# Tuning a helical minibinder against a RelE/ParE family toxin

The starting design is an 82-residue minibinder that lays two helices against a bacterial toxin of the RelE/ParE family, from a type II toxin-antitoxin system.

Target sequence: MAYRVVVLPSAEADLEKLDAEIRRRVLRRLSWLGDNAAQVVHHQLANMPEDLAGLCRYRVGDYRIVYWIQHQLETMKVYRIQHRSEVYRRL

Starting design: NQQEQQLLDEMNQLAQQVRDVMDAAQRTGDAEEFKRQHRAIAAKAKAVTAKATSKESKERFERMIDVREALAEFRLEVLAKQ

Predicted structure:
């Protein structure tokens, strides 16, 4: 069951900073994640402020796709694409 | 440079237009209308990029265009599965 994938402006800006090959790998994994979102165990980030509550992360090499998953709407909203060392520091 | 900032503002407005047409395509499922709309926006973005005088601005604007082309391809793949 494929979810609608929405790439938010913040994630678009992150994609602009990536090397083209890394960007391609991230988008390919994002496509897979959207196709399988109903079945994947989504790993929630801990200790987020209220306005960022519910954010999940998914690993792509040294990078993380940071997103909300809205199962009732079958929607995945992509918030950030960050190097693993920057998650929690730059949200 | 005030002119370079105005060009960046235009590029950001065009990026918003791309988001709007992607959202519309998701609602309608009309891949051919999305292609037409995106092609028109991309042409405007290329015209704005041609006005940039600094290498840094041209490279930035080219990356903005490249990302939206990749997102357009991604959107089209999603629509084809529906």
């Amino acid at each position: 069951m494929a979810y609608r994938v929405v790439v938010l402006p913040s994630a678009e800006a992150d994609l602009e900073k990536l090397d083209a090959e890394i960007r391609r790998r991230v988008l390919r994994r994002l496509s897979w994640l959207g196709d399988n979102a109903a079945q994947v165990v989504h790993h929630q980030l801990a200790n987020m402020p209220e306005d960022l509550a519910g954010l999940c992360r998914y690993r792509v090499g040294d990078y993380r796709i940071v997103y909300w998953i809205q199962h009732q709407l079958e929607t995945m909203k992509v918030y950030r694409i960050q190097h693993r060392s920057e998650v929690y520091r730059r949200l | 440079n005030q002119q370079e900032q105005q060009l960046l503002d235009e590029m950001n407005q065009l990026a918003q237009q791309v988001r709007d047409v992607m959202d519309a395509a998701q609602r309608t499922g009309d891949a051919e209308e999305f292609k037409r709309q995106h092609r028109a926006i991309a042409a405007k973005a290329k015209a704005v990029t041609a006005k940039a005088t600094s290498k840094e601005s041209k490279e930035r604007f080219e990356r903005m265009i490249d990302v939206r082309e990749a997102l357009a391809e991604f959107r089209l793949e999603v629509l084809a599965k529906q």

Binder helix 3 supplies most of the contacts. Its Val67, Leu71 and Phe74 meet a stretch of the target that includes Val5, Val7, Leu15 and Leu30, while its Arg68 pairs with target Glu12 and Glu16, and its Lys81 with target Asp35. From helix 1, Arg19 reaches target Glu12 and Gln26 rests against target Arg4.

Every structure and outcome here is computed, and none rests on a binding measurement. Each variant is built on, and compared with, the running best, which at first is the starting design.

## The charged contacts and their neighbours

Lys81His, near the binder's C-terminus, is predicted to be harmful. Lysine forms a salt bridge with target Asp35, whereas the histidine variant has no reliable placement on the target. Histidine is shorter and mostly uncharged at neutral pH, so it is probably a poor substitute in that pair.

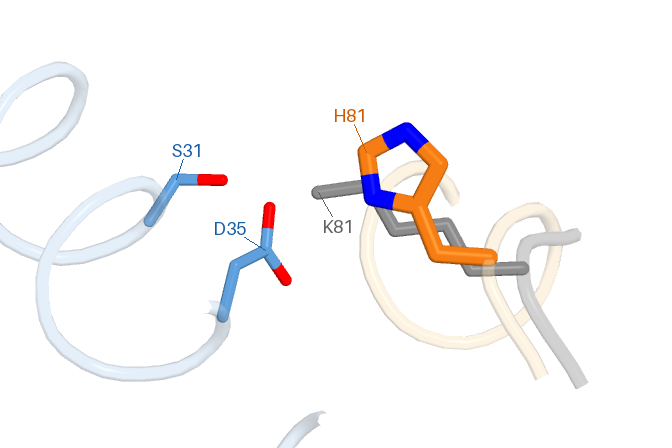
Lys81His beside target Ser31 and Asp35, with the old side chain in gray, the new one in orange and target residues in blue. Only one of the repeated predictions is pictured each time, with dashes for its possible hydrogen bonds; the text follows the consensus of the predictions, so the two can differ.

Asp66Pro/Val67Thr, in helix 3, is expected to reduce affinity. Binder Asp66 only grazes target Arg23, but Val67 nestles against target Leu15, Glu16 and Arg23. After the changes, the binding pose is uncertain. Proline can disrupt a helix and threonine brings a hydroxyl to a nonpolar contact, so either could be responsible.

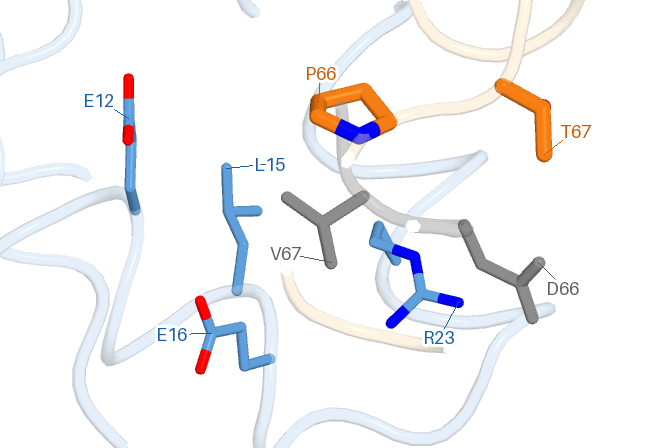
Asp66Pro/Val67Thr laid onto the earlier design's pose, with target Glu12, Leu15, Glu16 and Arg23.

Arg68Met/Lys81Tyr is predicted to bind worse. It removes the positive charges that pair with target Glu12, Glu16 and Asp35, and no dependable pose emerges. Leaving those acids without these partners is a plausible cause, though the cost cannot be divided between the changes.

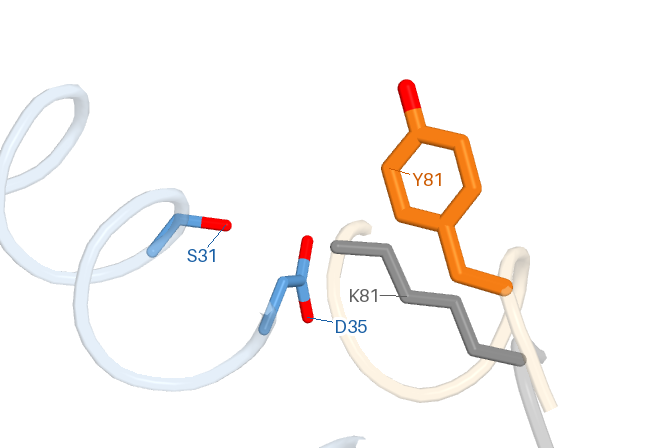
Lys81Tyr beside target Ser31 and Asp35.

Arg19Tyr, in helix 1, is expected to hurt. The arginine lies against target Pro9 and forms a salt bridge with Glu12. Tyrosine cannot supply that charge, which may be why this variant's position on the target is unresolved.

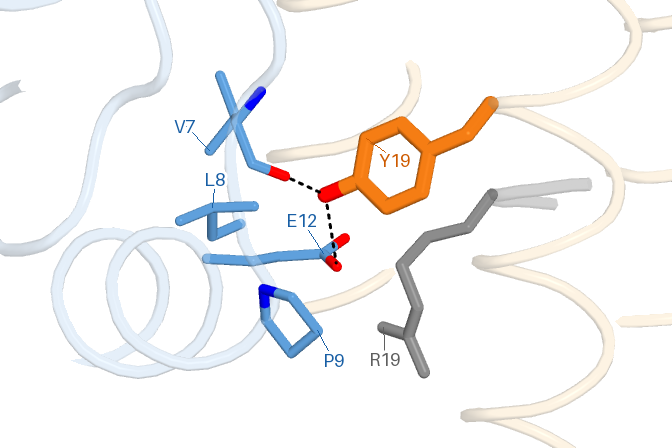
Arg19Tyr near target Val7, Leu8, Pro9 and Glu12.

## Along the target's strand and the surface beside it

Gln26Phe is predicted to bind far better. Both side chains at this helix 1 position touch target Arg4, but a flat aromatic ring can lie against arginine's positive group in a cation–π interaction, a likely source of the gain. Elsewhere, binder Asp23 gains a salt bridge with target Arg4, Arg75 gains one with target Glu12, and Leu71 reaches target Leu15. Binder Arg19 loses some contact with Glu12. Phe26 is carried forward into the running best.

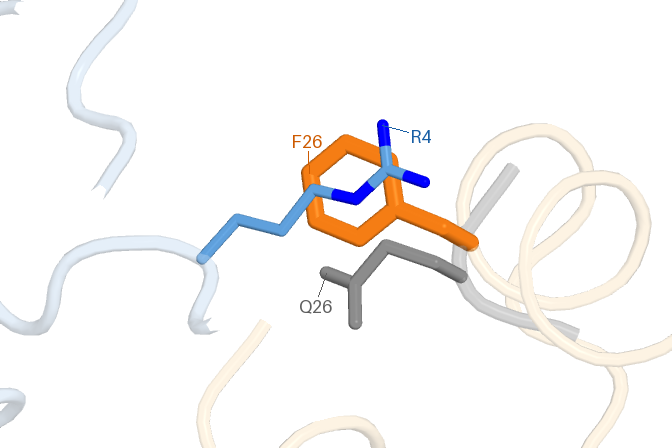
Gln26Phe against target Arg4.

Phe26Leu is expected to reduce affinity sharply. Leucine still touches target Arg4, but the new contacts of binder Asp23, Leu71 and Arg75 disappear. A fresh hydrogen bond from binder Arg63 to the backbone of target Glu16 does not compensate. Since leucine is also hydrophobic, the comparison suggests that the ring itself matters.

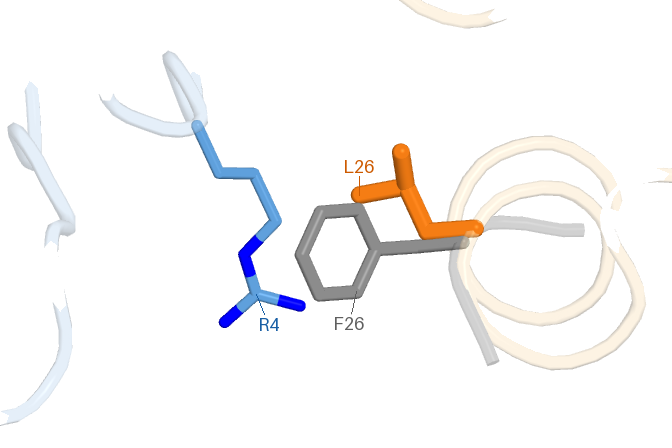
Phe26Leu against target Arg4.

Phe74Glu, in helix 3, is predicted to be very harmful. The phenylalanine covers target Val5, Leu27, Leu30 and Ser31, a largely nonpolar patch. With glutamate, the binder finds no convincing pose, probably because burying a charge there means giving up water for little in return.

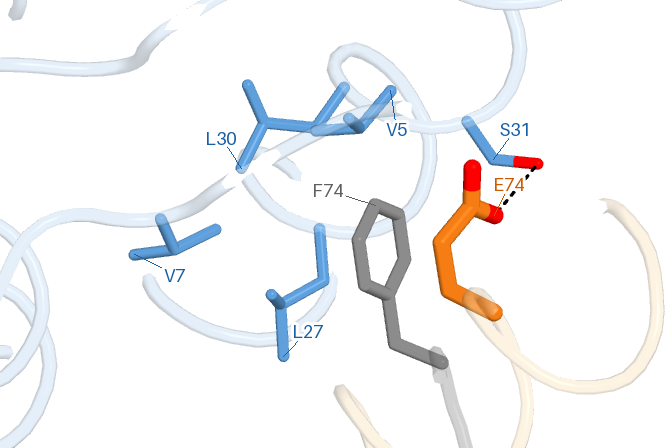
Phe74Glu among target Val5, Val7, Leu27, Leu30 and Ser31.

Val78Gln, one helical turn further on, is expected to enhance affinity. Valine only brushes target Arg4 and Val5. The longer glutamine settles against Val5 and hydrogen-bonds to its backbone, which suggests that this strand rewards a polar partner able to reach it. Binder Lys81 loses some close contact with target Ala2 and Asp35 but keeps its salt bridge. Gln78 joins the running best.

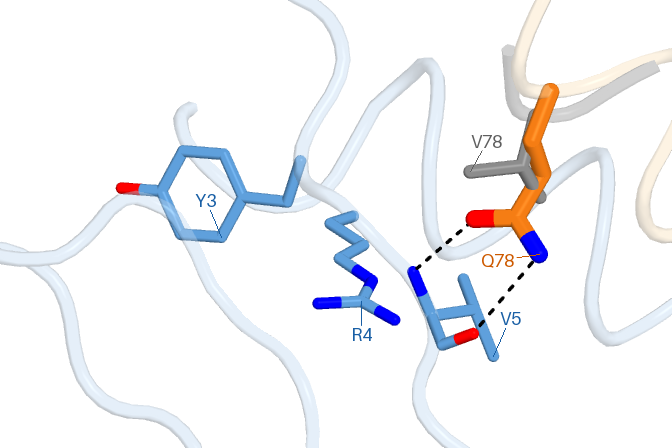
Val78Gln alongside target Tyr3, Arg4 and Val5.

## The edges of the interface

Lys81Leu is predicted to bind much worse. In the running best, the lysine hydrogen-bonds to target Ser31 as well as pairing with Asp35. Leucine can do neither and merely skims target Ala2 and Asp35, while binder Leu71, Phe74 and Arg75 also lose contacts. Together with the histidine result, this points to a need for a long, positive side chain.

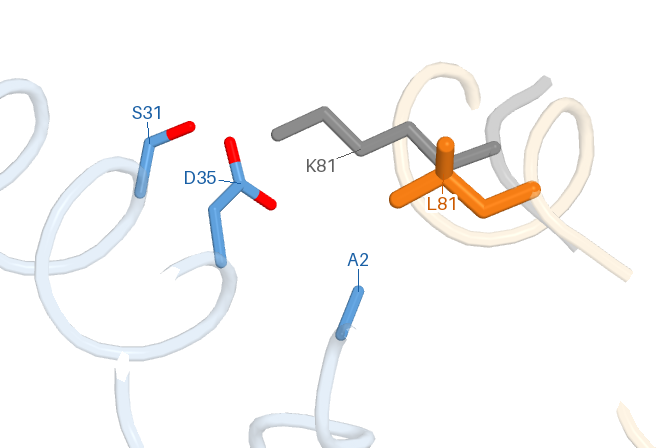
Lys81Leu near target Ala2, Ser31 and Asp35.

Ala15His, in helix 1, is expected to hurt badly. Old and new side chains alike make only glancing contact with target Glu12, so the contacts do not explain the loss.

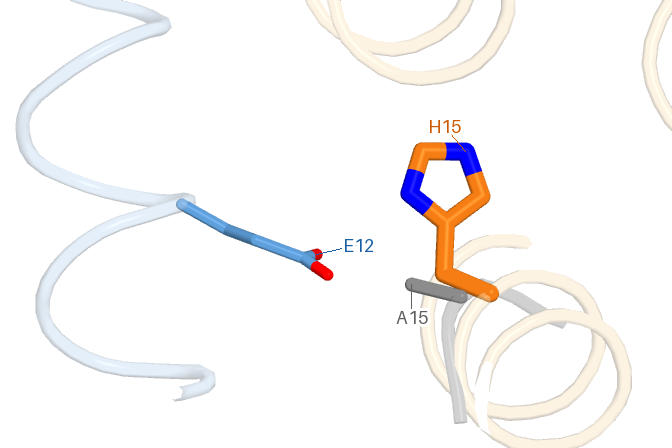
Ala15His beside target Glu12.

Asp23Leu/Phe26Glu is predicted to be strongly harmful. The salt bridge to target Arg4 moves from binder position 23 to Glu26, leaving Leu23 with no lasting target contact, and binder Leu71 slips off target Leu15. Pairing a glutamate with an arginine looks attractive, yet here it does not make up for losing the ring and the aspartate together.

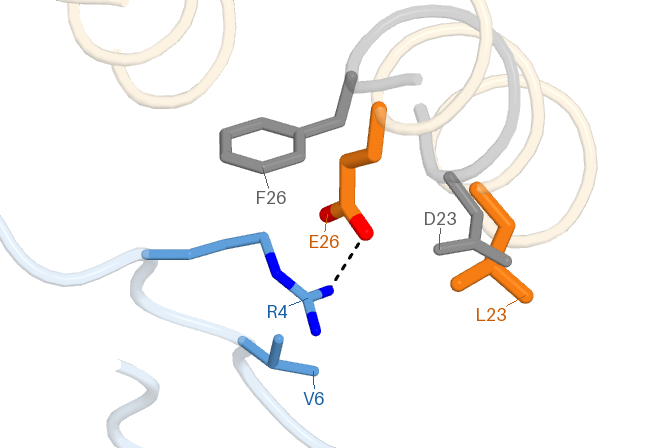
Asp23Leu/Phe26Glu near target Arg4 and Val6.

## The middle of helix 3

Phe74Leu is predicted to be harmless, with no clear gain either, so the running best keeps Phe74. Leucine still meets target Val5 and Ser31 but falls short of Leu27 and Leu30. Binder Glu77 gains a hydrogen bond to target Ser31, and Arg75 trades its Glu12 salt bridge for a bond to the Val5 backbone. Binder Asp23 and Leu71 lose their links to target Arg4 and Leu15. Set against the glutamate result, this suggests that nonpolar character matters more here than a ring.

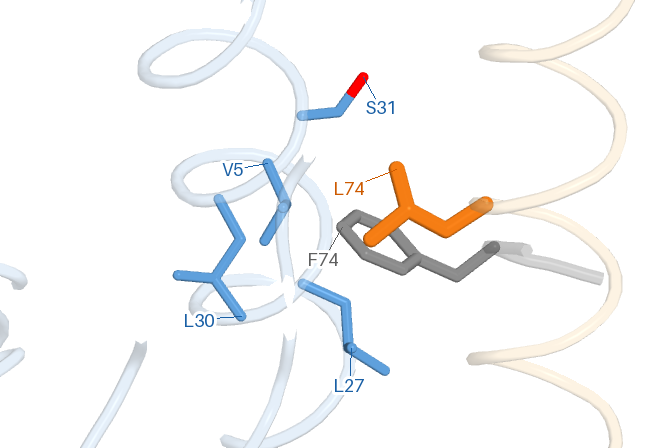
Phe74Leu facing target Val5, Leu27, Leu30 and Ser31.

Arg63Val/Leu71Tyr is expected to weaken binding greatly. Binder Arg63 is only at the fringe of target Glu16, whereas Leu71 sits against target Glu12 and Leu15. The variant cannot be placed with confidence. Crowding by the tyrosine is a reasonable guess, but the valine may contribute too.

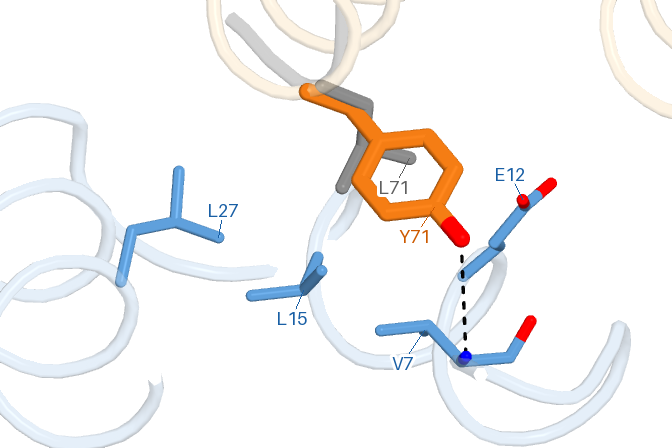
Leu71Tyr among target Val7, Glu12, Leu15 and Leu27.

Val67Tyr is predicted to bind far worse. Locally it looks good: tyrosine keeps the contacts with target Leu15, Glu16 and Arg23 and adds a hydrogen bond to the Glu12 backbone, while binder Asp66 pairs with target Arg23. But in helix 1, Arg19 leaves target Pro9, and both Asp23 and Phe26 leave target Arg4. The bulky ring may tilt the binder, gaining contacts in one place at the expense of better ones elsewhere.

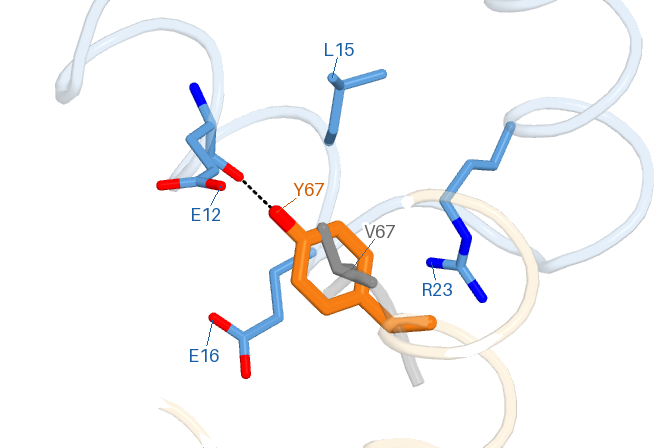
Val67Tyr against target Glu12, Leu15, Glu16 and Arg23.

Asp66Arg/Phe74Tyr is expected to be very harmful. Binder Arg66 puts a positive charge near target Arg23, and Tyr74 loses touch with target Leu27 and Leu30. Binder Gln78 also gives up its backbone hydrogen bond, and Leu71 and Arg75 shed contacts. Leu74 missed the same target leucines at no clear cost, so charge repulsion or an ill-placed hydroxyl is a likelier explanation.

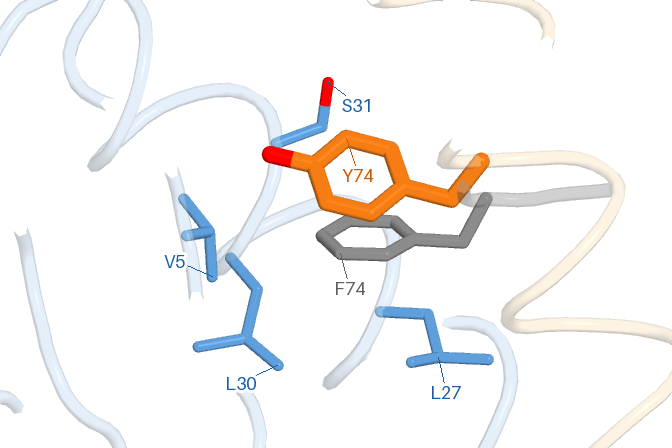
Phe74Tyr facing target Val5, Leu27, Leu30 and Ser31.

Val67Arg/Gln78Asp is predicted to reduce affinity steeply. Both the valine's fit against target Leu15 and the glutamine's bond to the Val5 backbone are at stake, and no trustworthy pose remains. Arginine brings bulk and like charge near target Arg23, while aspartate is shorter than glutamine and lacks its hydrogen-bond donor. Either could account for the drop.

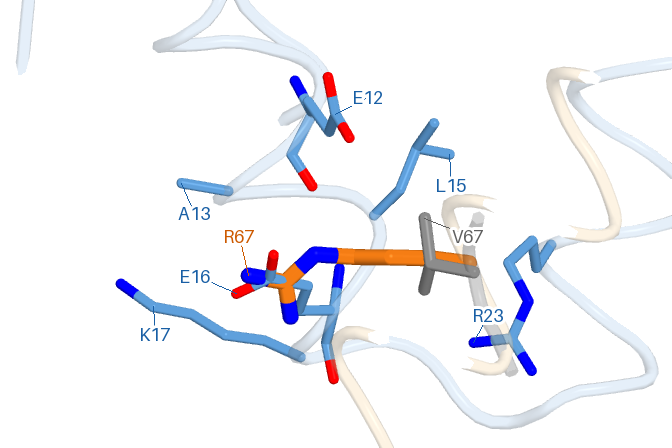
Val67Arg laid onto the earlier design's pose, with target Glu12, Ala13, Leu15, Glu16, Lys17 and Arg23.

Leu71Asn is expected to hurt severely. Leucine's contacts with target Glu12 and Leu15 give way to an ill-defined pose. Asparagine is similar in size, so its polarity, along with its weaker preference for helices, is the probable problem.

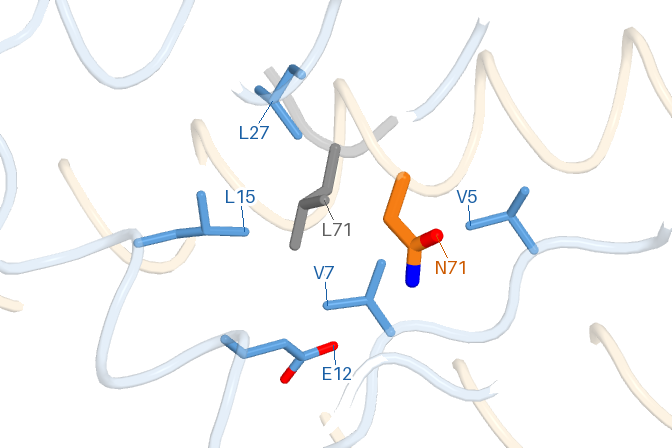
Leu71Asn among target Val5, Val7, Glu12, Leu15 and Leu27.

## Around target Arg4 and Val7

Asp23Gln is predicted to leave binding about the same and is not carried forward. The binder's salt bridge to target Arg4 goes, and glutamine makes no persistent contact in its place. That bridge therefore seems dispensable, which points to the loss of Phe26 as the likelier problem in Asp23Leu/Phe26Glu.

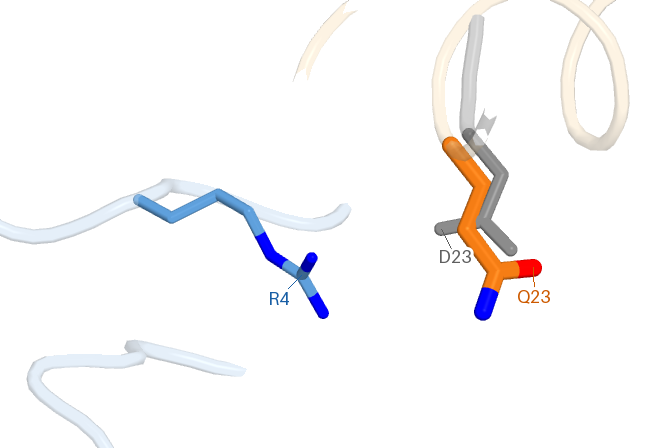
Asp23Gln beside target Arg4.

Val18Ala/Arg75Tyr is predicted to be helpful. Binder position 18, in helix 1, has no stable target contact with either side chain. At position 75, the salt bridge to target Glu12 is exchanged for a hydrogen bond to the backbone of target Val7, and binder Leu71 loses contact with target Leu15. Binder Arg19 and Arg68 still pair with Glu12, so Arg75 may have been redundant there. The new bond could explain the gain, but an indirect effect of Ala18 cannot be excluded. Both changes enter the running best.

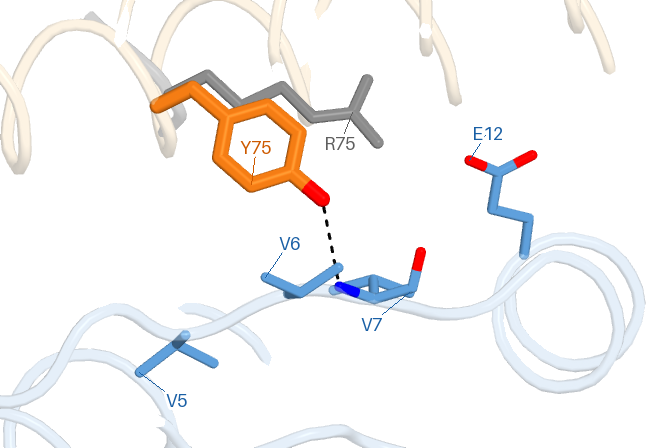
Arg75Tyr alongside target Val5, Val6, Val7 and Glu12.

## What this target wants from a binder

The overall best design carries Val18Ala/Gln26Phe/Arg75Tyr/Val78Gln. It is predicted to bind far better than the starting design, and its interface is modelled with confidence.

Final design: NQQEQQLLDEMNQLAQQARDVMDAAFRTGDAEEFKRQHRAIAAKAKAVTAKATSKESKERFERMIDVREALAEFYLEQLAKQ

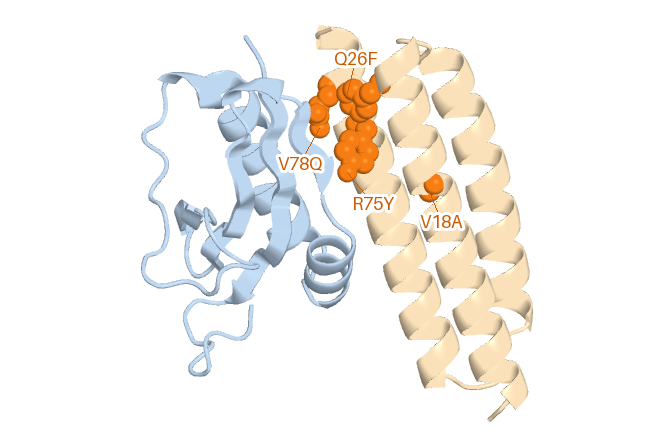
The whole final complex, with the target in pale blue, the binder in pale orange and the side chains that differ from the start as orange spheres.

The predictions favor a nonpolar ridge along binder helix 3: a compact valine at 67 against target Leu15, leucine at 71 near target Val7, and phenylalanine or leucine at 74 over target Val5. On helix 1, they favor an aromatic ring at 26 against target Arg4, while the nearby salt bridge from binder Asp23 appears optional.

They also favor side chains that hydrogen-bond to the backbone of the target's strand: Gln78 to Val5 and, with the caveat that it arrived alongside Ala18, Tyr75 to Val7. Positive charges are preferred at binder position 19 for target Glu12 and at 81 for target Asp35. Binder Arg68 also pairs with Glu12, though it was never changed alone.

The predictions argue against asparagine or glutamate in the nonpolar ridge, extra bulk at binder positions 15 and 67, and giving up the ring at 26. More tentatively, because the evidence comes from paired changes, they disfavor proline within helix 3 and positive charge next to target Arg23.